Minibinder substitutions against a Jeotgalibacillus DUF1499 protein

The target was a DUF1499 domain-containing protein from Jeotgalibacillus.

Target sequence: MNLSDRLQNGKLLPLEDKPNNVSTQTDDTKKKLDPLPYRGSKEDSKKRLKSILESMDKVVIKNENDSMIYAIETSSFFKFKDDIDFLFSDEEQVIHFRSASRVGHSDLGVNKKRMETIRRLYMEEM

Starting minibinder sequence: SEEERTREKIRGLSEQIPYYQALIAALKANPSADPKVRNENRINILRAYSVLGVAIAELIRLMQ

All structures and effects on binding described here were computed rather than measured.

The first step was N44E, in the binder's second helix, where N44 lay against target F78. The variant ranked far lower than the starting design and was dropped. No reliable binding arrangement emerged, so contacts could not show why a longer, charged side chain fared badly in this background.

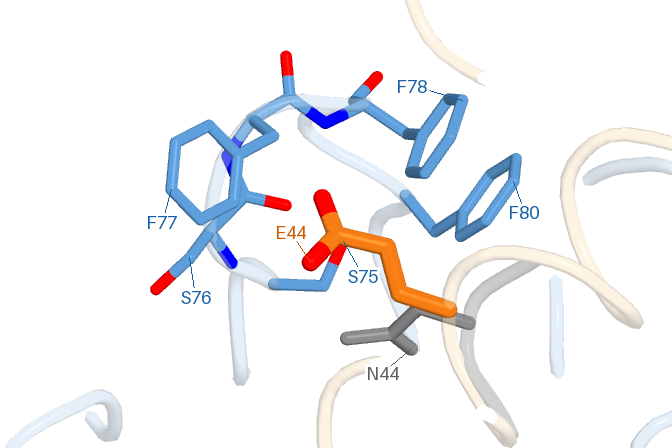
Binder N44E overlaid on the earlier pose near target S75 to F78 and F80, with the old side chain gray, the new one orange and target residues blue. Here and below, any dashes link polar atoms that lie close in one sampled model; some don't hold up in repeat predictions, and the text doesn't count them.

L46V+V54L altered two second-helix residues that touched target L108 and G104, respectively. The pair was predicted to be harmless but was not adopted. Both replacements kept their partners, suggesting that these loop contacts tolerated modest changes in hydrophobic size.

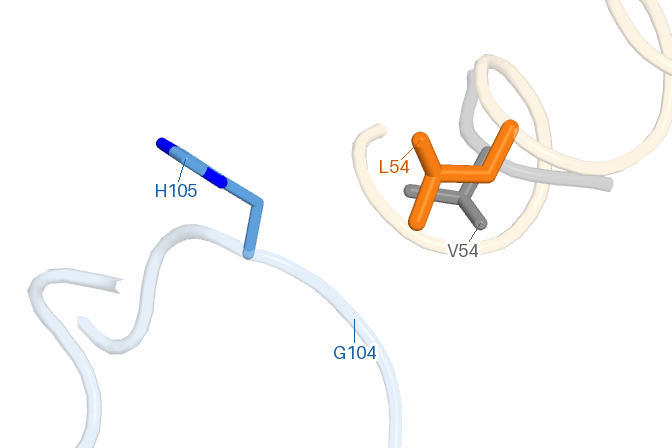
Binder V54L beside target G104 and H105.

N41L replaced a second-helix asparagine that only grazed target F77. Predicted binding was stronger, and the variant became the incumbent. L41 packed against F77, whose ring probably suited leucine better than a polar amide. The binder's first helix also changed its contacts: L13 and I17 reached target F78 as L23 and I24 left it, and Y20 traded target F80 for F77.

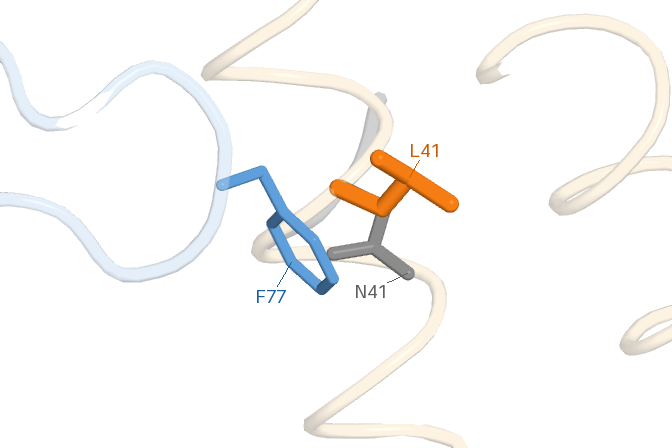
Binder N41L beside target F77.

N44E was then tried with L41 present. Here binder N44 packed against target F77 and F78 and hydrogen-bonded to S75 and the F78 backbone. This variant ranked higher and was carried forward. E44 kept those interactions and added hydrogen bonds to the target backbone at S76 and F77, as expected of a carboxylate accepting from several amides in a loop. The reversal from the first step suggested that glutamate needed the loop arrangement that came with L41.

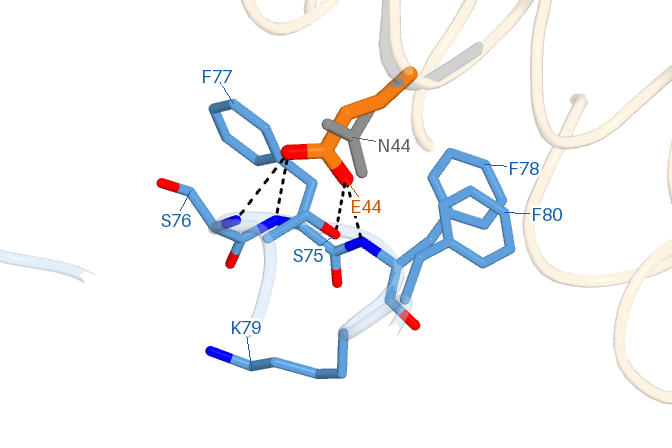
Binder N44E beside target residues S75 to F80.

P18A+S50D combined a change at a first-helix proline, which had no consistent target contact, with one at a second-helix serine bonded to the backbone of target H105 and S106. The pair was predicted to strengthen binding and joined the incumbent. D50 retained the hydrogen bonds and also packed against both residues, while A18 stayed clear of the target. Aspartate may have fitted the loop more closely, and alanine may have steadied the helix, but neither was tested alone.

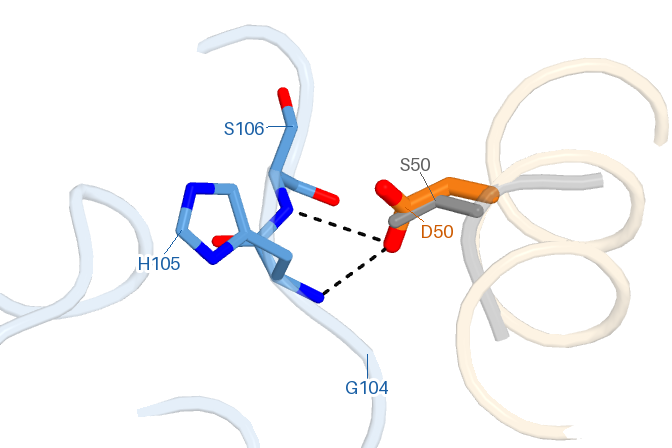
Binder S50D beside target G104, H105 and S106.

R47A+V54A shortened two second-helix side chains. R47 formed a salt bridge with target D82, hydrogen-bonded to S101 and packed against F80 and L108, while V54 touched G104. Predicted binding was far weaker, and the incumbent stood. The variant had no dependable placement on the target. Losing arginine's many interactions was the likelier cause, although this step could not separate the substitutions.

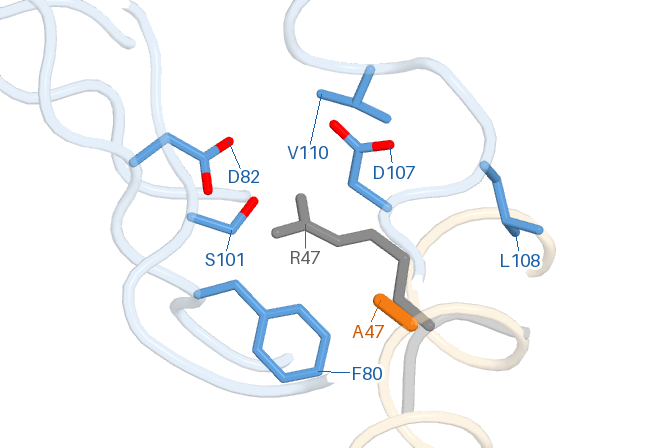
Binder R47A overlaid on the earlier pose near target F80, D82, S101 and L108.

I17W+Y20W enlarged two first-helix residues. Both touched target F78, and Y20 also packed against F77 and hydrogen-bonded to its backbone. The design ranked much lower and was discarded. W17 made no lasting contact, W20 kept only F78, and binder L13 and Q16 came away from that ring. The indoles may have been too bulky for this site, and tryptophan lacked the hydroxyl available to tyrosine for hydrogen bonding.

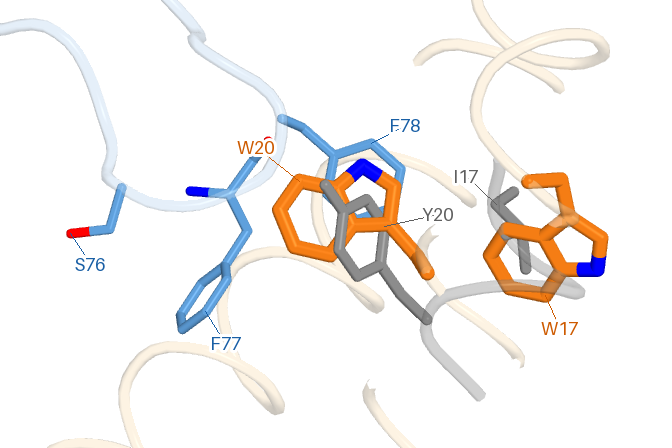
Binder I17W+Y20W beside target S76, F77 and F78.

A48I put a branched side chain on the second helix where alanine met target F78 and F80. It was predicted to be very harmful and was not kept. I48 still touched both rings, but binder I17 lost F78. The added bulk probably kept that ring from settling between the helices.

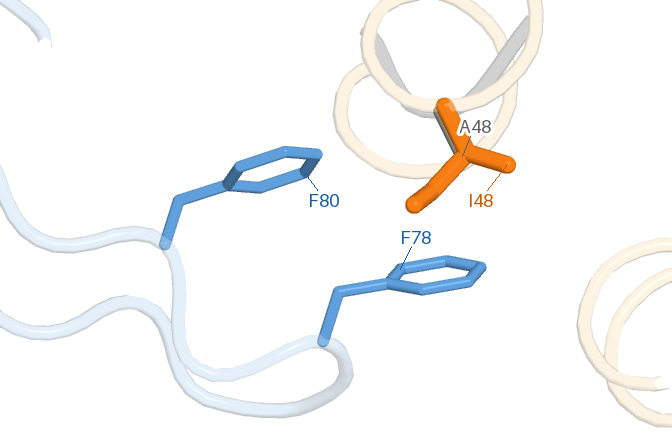
Binder A48I beside target F78 and F80.

L13M exchanged a first-helix leucine resting on target F78. The ranking was essentially unchanged, and L13 stayed. Methionine made the same contact, consistent with either hydrophobic chain being able to cover the ring.

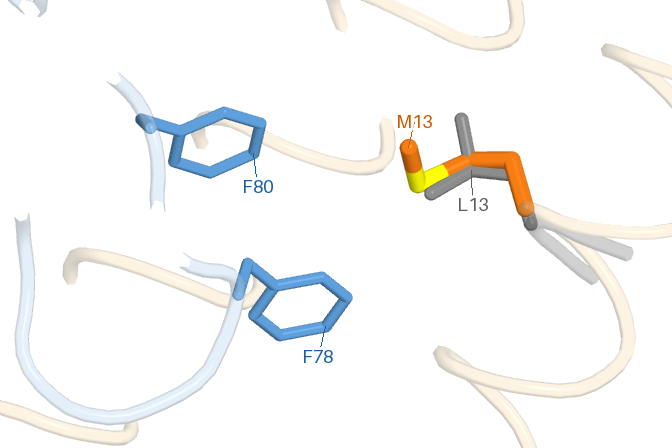
Binder L13M beside target F78 and F80.

A48Y returned to the binder alanine facing target F78 and F80. It was predicted to weaken binding greatly and was rejected. Y48 touched both rings, but binder L13, Q16 and I17 all lost F78. As with isoleucine, a larger residue appeared to take up room needed for packing against the first helix.

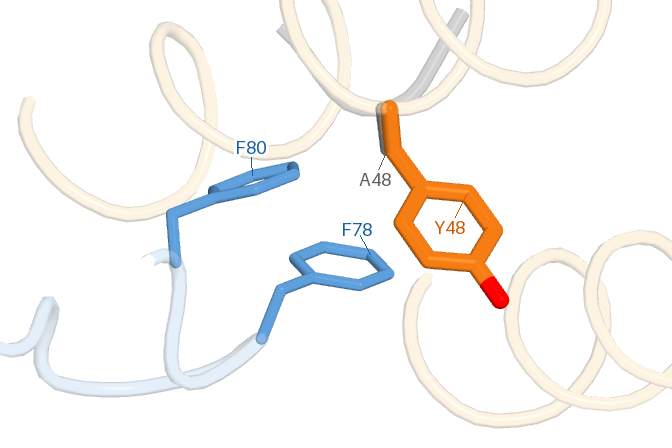
Binder A48Y beside target F78 and F80.

L13P placed proline in the first helix, at the leucine contacting target F78. The variant ranked far below the incumbent and was set aside. P13 had no regular target contact, and binder V51 lost target F80. Proline, which lacks a backbone amide hydrogen, may have distorted the helix as well as removing the leucine's packing.

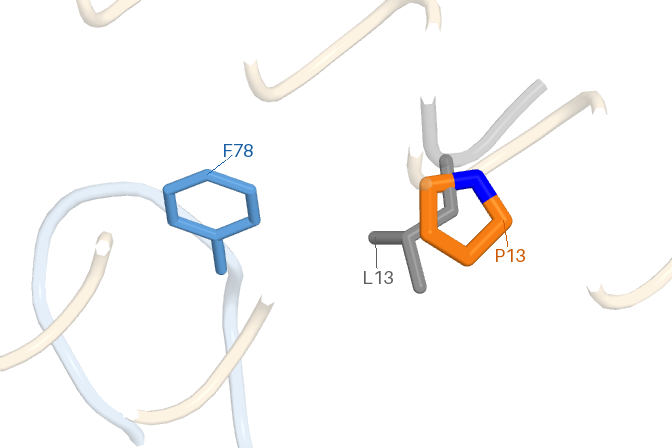
Binder L13P beside target F78.

E40D+L46G shortened second-helix residues that lay against target F77 and L108, respectively. Predicted binding was about the same, so the incumbent remained. D40 gave up F77 for a salt bridge with target K58, binder K36 came near that same positive charge, and G46 scarcely reached L108. Gains and losses may have cancelled, or both positions may have mattered little.

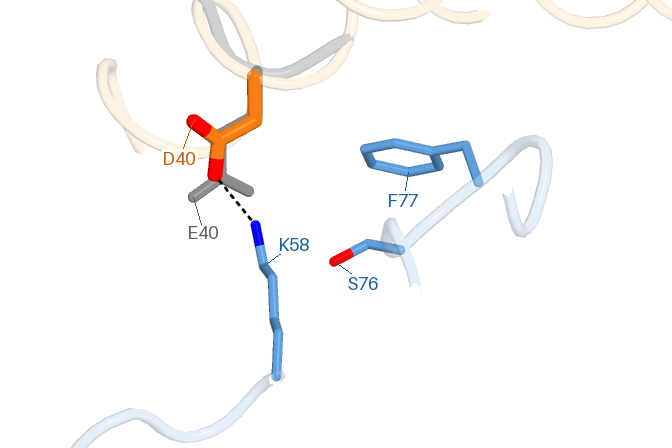
Binder E40D beside target K58, S76 and F77.

E40V removed the charge from the binder glutamate lying against target F77. It was predicted to be harmless, with no gain to carry forward. Valine also packed on the ring, suggesting that this contact did not need an acidic group.

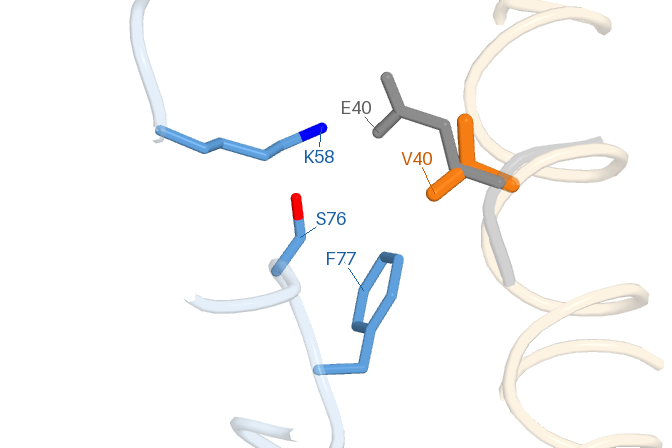
Binder E40V beside target K58, S76 and F77.

R47K+V54Q changed the binder arginine that engaged target F80, D82, S101 and L108, along with the valine on G104. The pair ranked lower and was dropped. K47 kept only F80, while Q54 gained hydrogen bonds to the backbone of target G104 and H105. Those bonds apparently did not compensate for losing the D82 and S101 interactions, which may have required arginine's reach and broad guanidinium group.

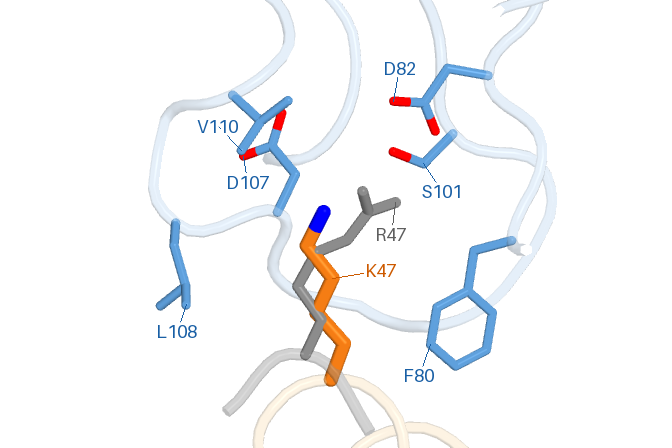
Binder R47K beside target F80, D82, S101 and L108.

Y20W+V51Y enlarged one residue in each helix. Y20 contacted target F77 and F78, and V51 packed against F80 and V103. Predicted binding was much weaker, and neither substitution was retained. W20 lost F77 and its backbone hydrogen bond, lying instead against F78 and F80, while Y51 kept only V103. On the binder, contact with F78 shifted from L13, Q16 and I17 to L23 and I24. This resembled the starting arrangement and suggested crowding, though either substitution could have caused it.

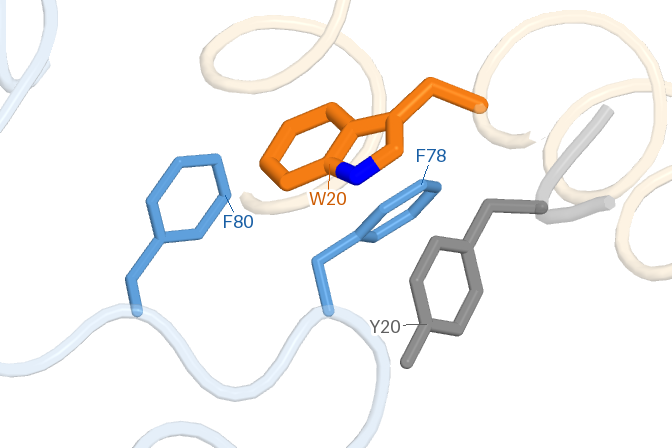
Binder Y20W near target F78 and F80, with the old binder overlaid on the new pose.

R47N changed only the binder arginine that bridged to target D82 and contacted F80, S101 and L108. It was predicted to be severely harmful, leaving the incumbent in place. No trustworthy complex was obtained. Short, neutral asparagine presumably could not span these partners, and this lone substitution gave the clearest evidence for the importance of R47.

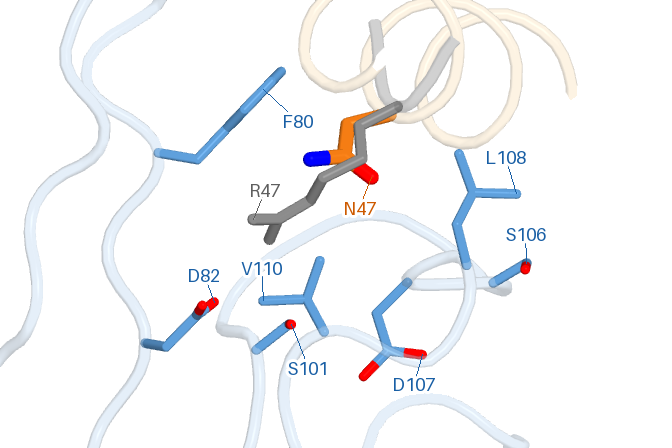
Binder R47N overlaid on the earlier pose near target F80, D82, S101 and L108.

L13Q+V54F replaced the binder leucine on target F78 and the valine on G104. The variant ranked lower and was not adopted. Q13 left F78 and only brushed F80, F54 lay against target H105 instead of G104, and binder V51 lost F80. Poorer hydrophobic cover of F78 would fit the other results at position 13, but F54 may also have contributed.

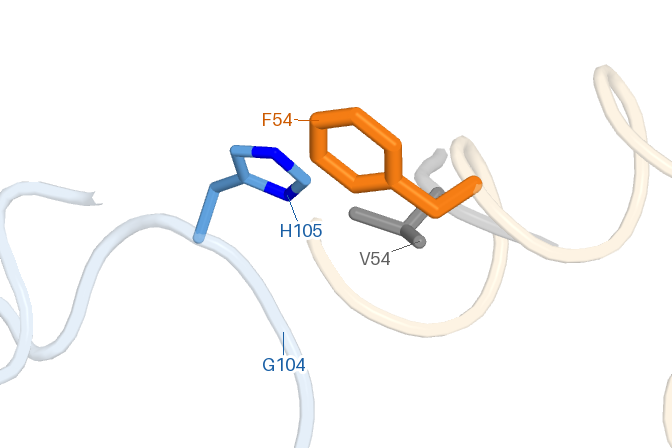
Binder V54F beside target G104 and H105.

The best design carried P18A+N41L+N44E+S50D. It ranked far higher than the starting design, and its interface was predicted with confidence.

Final minibinder sequence: SEEERTREKIRGLSEQIAYYQALIAALKANPSADPKVRNELRIEILRAYDVLGVAIAELIRLMQ

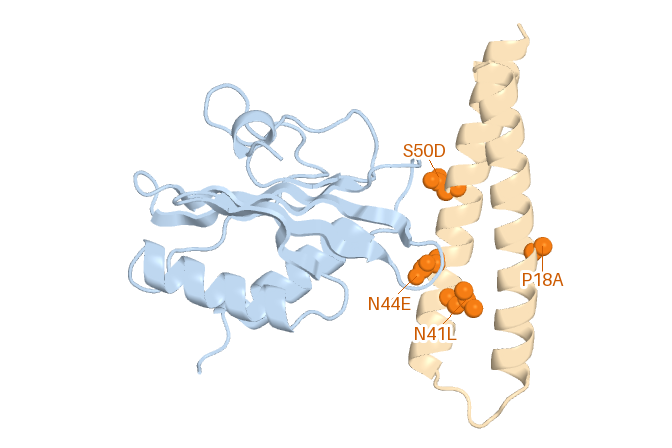
The final complex, with the target pale blue, the binder pale orange and side chains differing from the start shown as orange spheres.

Overall, the predictions favored a binder that enclosed target F77, F78 and F80 without crowding them. That meant leucine at binder position 41, leucine or methionine at 13, a small alanine at 48, and retention of I17, Y20 and V51. They also favored three polar anchors: E44 on the target's S75 to F78 segment, provided L41 was present; R47 on target D82 and S101; and D50 on the backbone of target H105 and S106, though it was introduced only alongside A18. Binder positions 40 and 46 appeared tolerant, as did leucine at 54. The changes to avoid, by these predictions, were replacing R47, enlarging A48, putting proline at 13, and the paired substitutions that brought larger aromatics to 17, 20 and 51.